Interviewer: What surface does the binder cover on our target, the phosphocarrier protein HPr from Burkholderiaceae?

Designer: A patch of helices and neighboring loops, mixing hydrophobic and charged side chains. Every structure and outcome here is computed, and none comes from a binding experiment.

Interviewer: The target reads: MVEASIQINGRWGLNGHESARLAVSAARFASDIVCMANGRSVNGKDVMSVMSLRVRRGTLVRILITGPDEIAALEALSAVLHAQVSS

The starting minibinder reads: MSEVEKRLEELRERIEKAIGKDPKEVKKIMKEYKELLKNNFEAAVEVPEEVLEEDIELLAMASNEMEDAEAFEEVAEAFLEVFDKKEERLAKLS

Modelled complex:
């Protein structure tokens, strides 16, 4: 299991297209991916669940990854989320 | 308002009426969204970000209501390509 805390800096947080970007990227990996914020845990491969977290711009989301490709998944998700440009 | 933006507005009106009532129409509209963005990519990149964000949220809600995440993933990828291009253009300006 690997874990990261990532600050969401996109204008829409995880309520807009960034939630789709996270979920679509996560779906490519065999590992289980859990997103945790605001006292909730959701399947990071499910776009509506990720949106339901209501992660706002400038807050942290914890991502827990467990599986055979967990390191590659963490690197990929970190790269996708760090590519966000604050506006 | 661009021709693409007008067509997006028409698709939004149709899907709002179909959600919860006609899942075949919802899937048809999702395909039309995807094709519109792919066939008019350069014009789609010029559509205001706010319009595209509202559409992607509505499509996610529609897919959740009919429990078909695969349909959403295909149309979401088309939207994400537009957002990627917008971000690429902004990076070239810096």
């Amino acid at each position: 299991m690997v874990e990261a805390s990532i600050q969401i800096n996109g204008r829409w947080g995880l309520n807009g297209h960034e939630s789709a970007r996270l979920a679509v990227s996560a779906a490519r990996f065999a590992s289980d991916i859990v997103c945790m914020a605001n006292g909730r845990s959701v399947n990071g491969k499910d776009v509506m669940s990720v949106m339901s977290l209501r992660v706002r711009r400038g807050t942290l989301v914890r991502i827990l990854i467990t599986g055979p490709d967990e390191i590659a998944a963490l690197e990929a998700l970190s790269a996708v989320l760090h590519a966000q440009v604050s506006s | 308002m661009s021709e693409v933006e007008k067509r997006l507005e028409e698709l939004r009106e149709r899907i709002e009426k179909a959600i919860g009532k006609d899942p075949k129409e919802v899937k048809k509209i999702m395909k039309e969204y995807k094709e519109l963005l792919k066939n008019n990519f350069e014009a789609a990149v010029e559509v205001p970000e706010e319009v595209l964000e509202e559409d992607i949220e509505l499509l996610a809600m529609a897919s959740n209501e009919m429990e078909d995440a695969e349909a959403f993933e295909e149309v979401a990828e088309a939207f994400l390509e537009v957002f990627d291009k917008k971000e690429e253009r902004l990076a070239k300006l810096s």

What happens with E57→M/A60→I, in the binder's helix 4?

Designer: It scores below the start, which remains our template, the best design so far. Neither has a reliable pose, so contacts cannot say why.

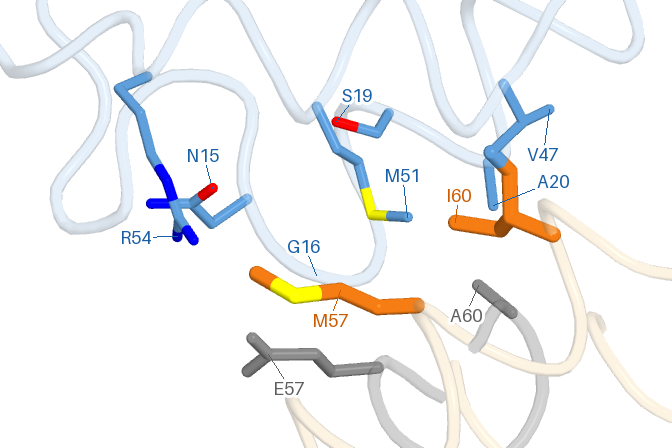
E57→M/A60→I near target V47 and M51, with old side chains gray, new ones orange and target residues blue. The close-ups each come from a single predicted structure, whose polar contacts are dashed; a bond that most other predictions lack is treated as absent in the text.

Interviewer: And F72→M, in helix 5?

Designer: Predicted affinity falls, so we drop it. A flexible side chain replaces the ring, but the binder's placement stays uncertain.

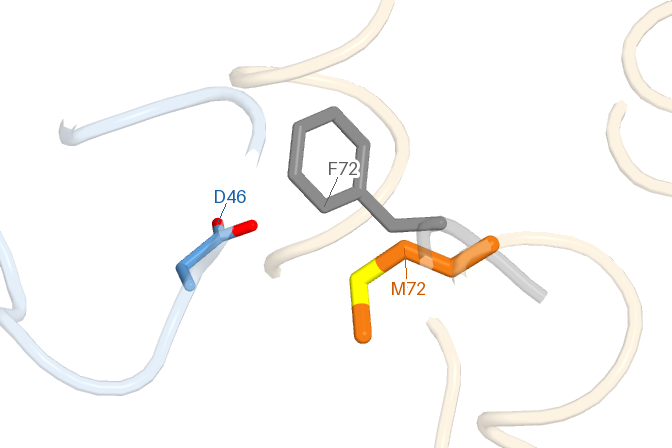
F72→M near target D46, with the old binder laid onto the new pose.

Interviewer: I56→Y/F83→S, in helices 4 and 5?

Designer: Inferior by the score, and discarded. Again there is no trustworthy pose to interpret.

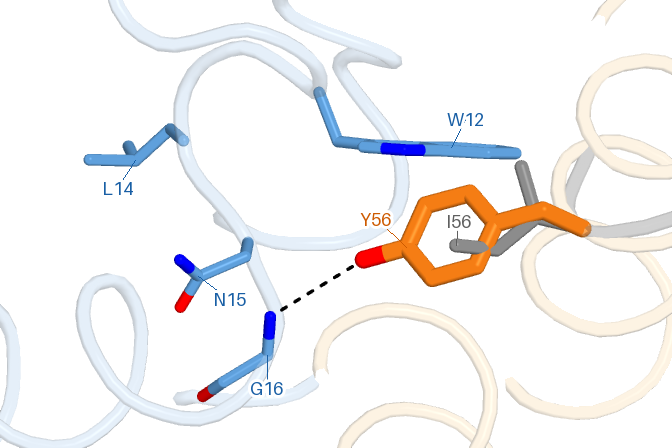
I56→Y near target W12 and N15, with the old binder laid onto the new pose.

Interviewer: E73→I, in helix 5?

Designer: Predicted affinity rises, making this the template. A credible pose appears, with I73 brushing target V24 and A27. That nonpolar patch probably suits isoleucine better than charged glutamate.

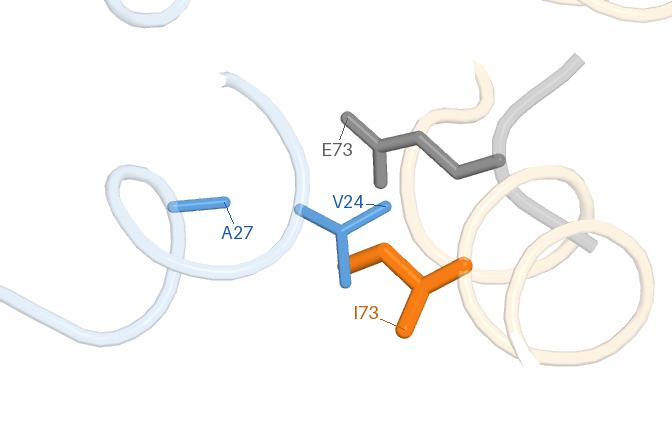
E73→I beside target V24 and A27.

Interviewer: N64→H, in helix 4?

Designer: It scores above the template and is kept. Asparagine made no lasting contact, whereas histidine hydrogen-bonds to target D46 and rests against D46 and M48. Its ring plausibly supplies both reach and a polar partner. Binder I73 settles onto target A27, though binder E49 leaves target W12.

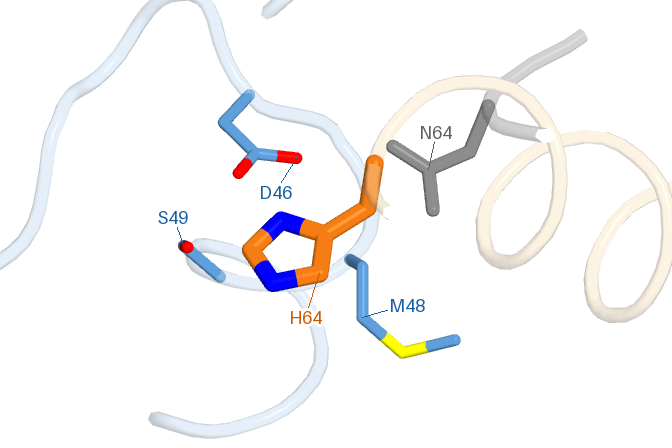
N64→H beside target D46 and M48.

Interviewer: E49→T/L80→Q, in helices 4 and 5?

Designer: Predicted affinity decreases sharply, so the template stands. The pose becomes unreliable. E49 only grazed target H17, while L80 lay against target H17 and R21, so losing leucine's hydrophobic surface is the likelier cause.

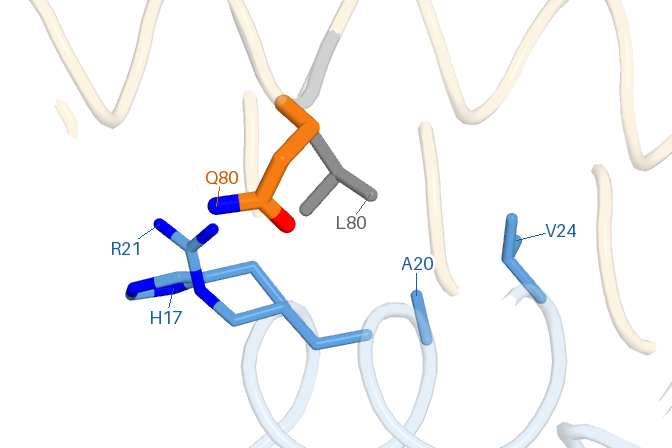
L80→Q near target H17 and R21, laid onto the earlier pose.

Interviewer: M66→P/L80→F, in those same helices?

Designer: It scores far below the template, has no dependable pose, and is dropped. M66 had no stable target contact, but proline could disrupt its helix. Phenylalanine might also fit poorly where leucine did.

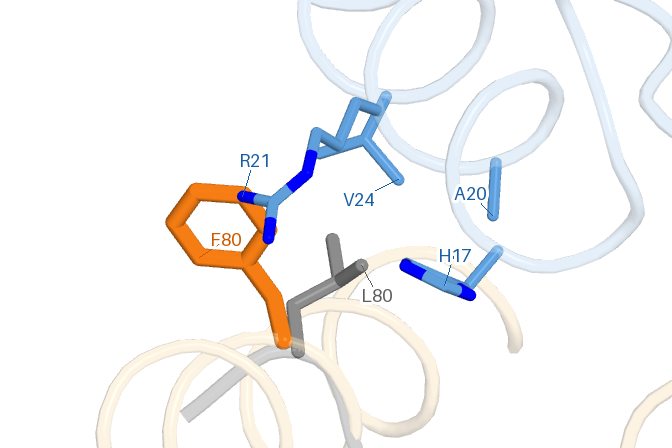
L80→F near target H17 and R21, laid onto the earlier pose.

Interviewer: Y33→Q/M61→K/A69→Q, across helices 2, 4 and 5?

Designer: Superior by the score, and all carry forward. Position 33 makes no steady contact either way, and K61 leans on target M48 as methionine did. A69 skimmed target K45, but the longer Q69 meets target D46 and hydrogen-bonds to the V47 backbone. That may explain the gain, though the swap is not isolated.

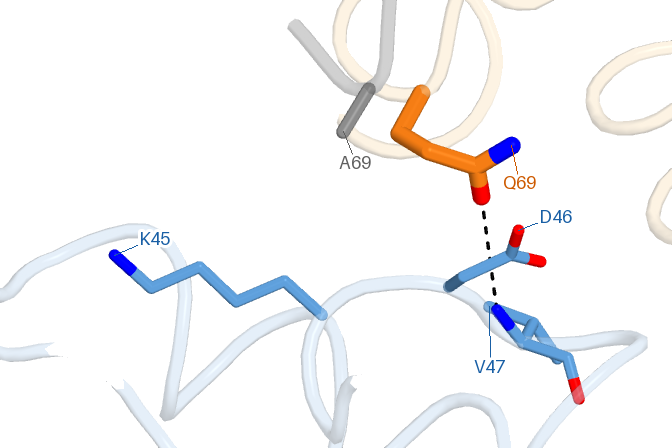
A69→Q beside target K45, D46 and V47.

Interviewer: E53→K/A60→D, both in helix 4?

Designer: Predicted affinity falls steeply, and we keep neither. No convincing pose remains. E53 hydrogen-bonded to target W12 and H17, including the H17 backbone, and lysine cannot accept such bonds. A60 nestled against target V47, M48 and M51, probably a poor place for a charge.

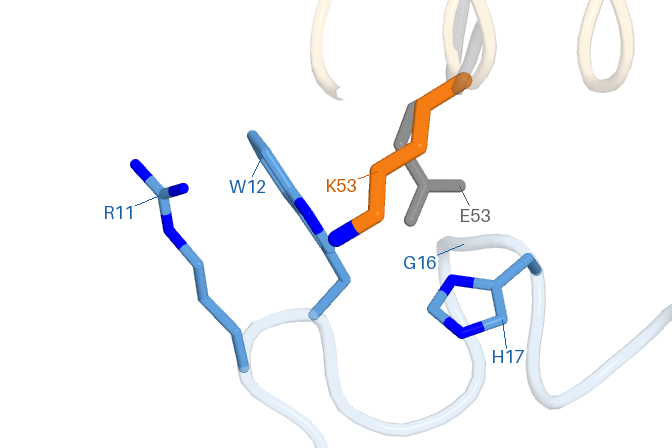
E53→K near target W12 and H17, laid onto the earlier pose.

Interviewer: F72→M again, with E77→K, also in helix 5?

Designer: This time predicted affinity increases, giving a new template. M72 keeps phenylalanine's contact with target V47 but loses A20, while K77 lies on target V24 as glutamate did. Binder E57 gains target M51 and binder I73 gains A23, but binder E49 and E53 lose target R11 and W12 respectively. F72→M alone hurt the starting design, so its partner or the changed background may matter.

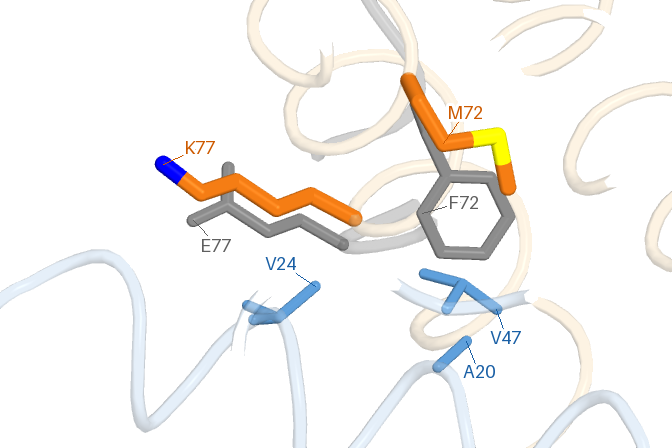
F72→M/E77→K beside target A20, V24 and V47.

Interviewer: E57→T in helix 4, with E67→G in the following loop?

Designer: It scores above the template and replaces it. T57 touches target M51 more lightly than glutamate did, while binder A60 gains contact with M51. Position 67 has no persistent contact either way. Less charge beside methionine, or a more flexible loop, might help.

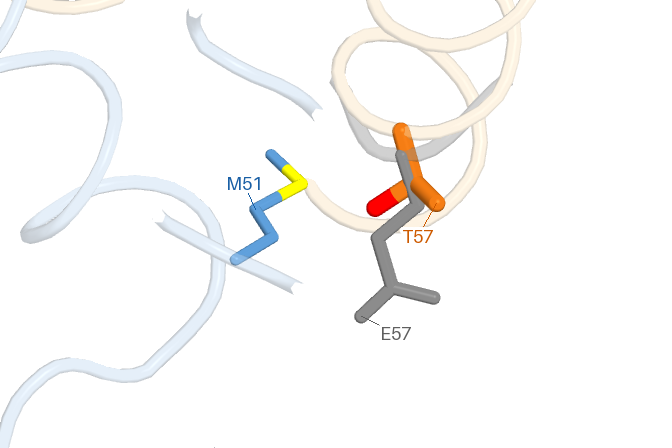
E57→T beside target M51.

Interviewer: E49→L in helix 4, with A76→M/L80→A/D84→Q in helix 5?

Designer: Far inferior by the score, and discarded. The pose turns uncertain. L80 covered target H17, R21 and V24, and D84 formed a salt bridge with R21; their replacements give up bulk and charge. Methionine may also crowd target A20 and V24, which A76 just reached. E49 only skimmed target H17.

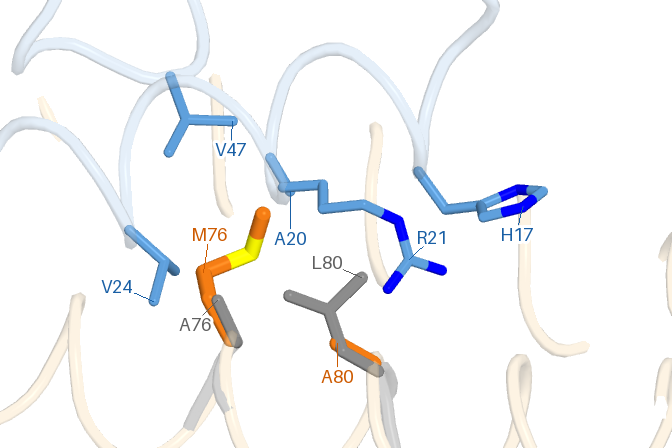
A76→M/L80→A near target A20, R21 and V24, laid onto the earlier pose.

Interviewer: E53→S/A76→V, in helices 4 and 5?

Designer: Predicted affinity decreases greatly, so neither stays. Serine loses glutamate's hydrogen bonds and packing with target H17, probably because it is too short. V76 grazes target A20 and V24 as alanine did. Binder Q69 gains a backbone bond to target K45, but binder H64, I73 and L80 all shed contacts.

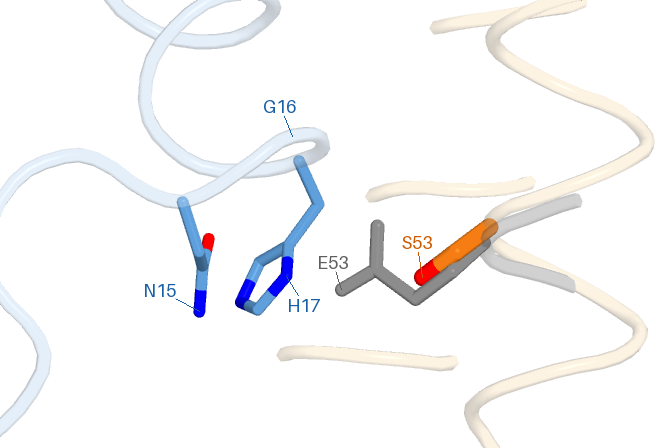
E53→S near target G16 and H17.

Interviewer: E49→A/E53→Q/L59→A/S63→A, all in helix 4?

Designer: Predicted affinity rises, and this becomes the template. A49 trades a faint touch on target H17 for contact with W12. Q53 preserves the H17 hydrogen bonds and adds packing against target W12 and G16, suggesting that length and bonding matter more than charge here. Positions 59 and 63 still lack steady contacts. Binder E50 and E87 gain salt bridges to target R11 and R21 respectively, and binder L80 reaches target A20. The credit cannot be divided among the swaps.

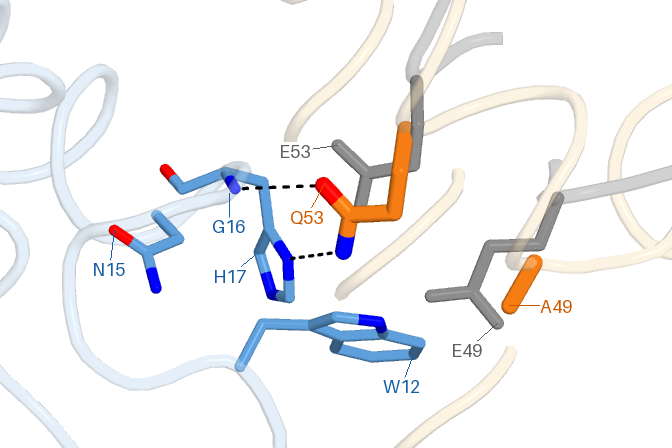
E49→A/E53→Q beside target W12, G16 and H17.

Interviewer: Q53→H/T57→I in helix 4, with E87→Q/L90→R in helix 5?

Designer: It scores far below the template, which stays. H53 touches target W12 and N15 but loses the H17 bonds. I57 contacts target M51 as threonine did, yet binder A60 loses M51 and binder A49 loses W12. Q87 gives up glutamate's hydrogen bond to target H17 and salt bridge to R21, and R90 loses leucine's contact with target S87. Binder I56 reaching target G16 seems little compensation.

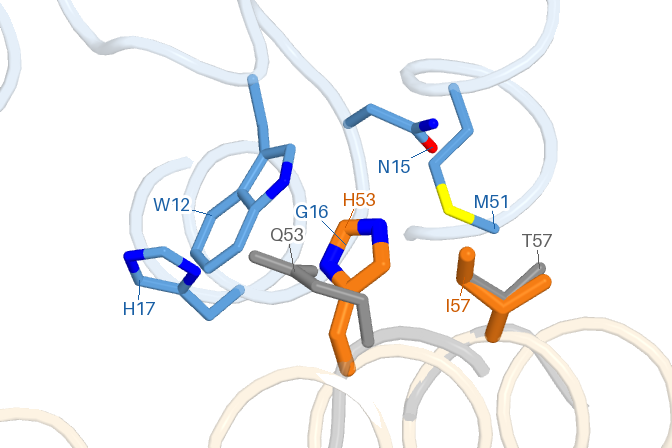
Q53→H/T57→I near target W12, H17 and M51.

Interviewer: E50→D/Q53→P/K61→R in helix 4, with A76→E in helix 5?

Designer: Predicted affinity falls heavily, and all are dropped. The binder has no reliable placement. Proline removes the side chain that bonded to target H17 and may distort the helix. D50 may fall short of target R11, and E76 brings charge toward nonpolar target A20 and V24. K61 only brushed target M48.

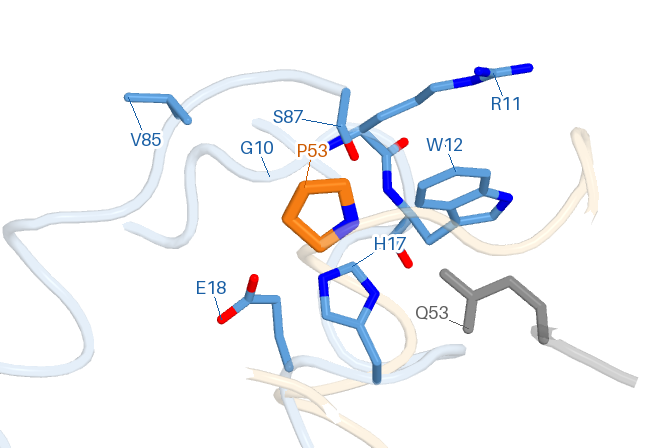
Q53→P near target W12 and H17, laid onto the earlier pose.

Interviewer: K77→F, in helix 5?

Designer: Inferior by the score, so lysine stays. Both side chains contact target V24, but binder I73 loses target A23 and A27, and binder L80 loses A20. The rigid ring may displace its neighbors.

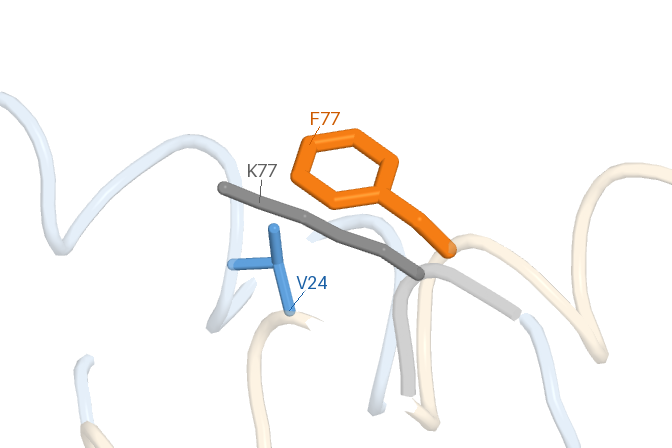
K77→F beside target V24.

Interviewer: Which design is best overall?

Designer: The template made by E49→A/E53→Q/L59→A/S63→A. It scores far above the start, and its interface is predicted with confidence.

Its sequence is: MSEVEKRLEELRERIEKAIGKDPKEVKKIMKEQKELLKNNFEAAVEVPAEVLQEDITLAAKAAHEMGDQEAMIEVAKAFLEVFDKKEERLAKLS

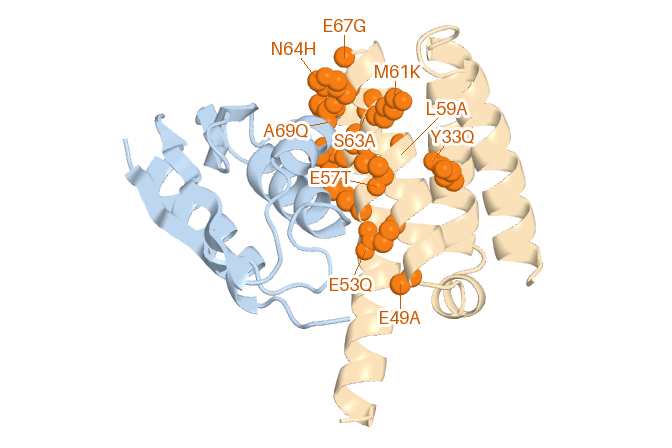
The final complex, with the target pale blue, the binder pale orange and side chains changed from the start as orange spheres.

Interviewer: What does this target want from a binder?

Designer: The predictions favor a hydrophobic center on helices 4 and 5. Binder I73 covers target A23, V24 and A27, and binder L80 spans target H17, A20, R21 and V24. Small binder A60 fits against target V47, M48 and M51, supported by binder T57 and M72.

Around that center, they favor polar side chains with enough reach: binder Q53 for target H17, binder H64 for target D46, and binder Q69 for the target's V47 backbone. Acidic binder E50 pairs with target R11, and binder D84 and E87 with target R21.

On the binder, they disfavor glutamate at 73 and phenylalanine at 77. More tentatively, since these swaps came in groups, avoid replacing L80, enlarging A60 or A76, neutralizing D84 or E87, putting proline in helix 4, or giving position 53 a side chain that cannot keep its bonds to target H17.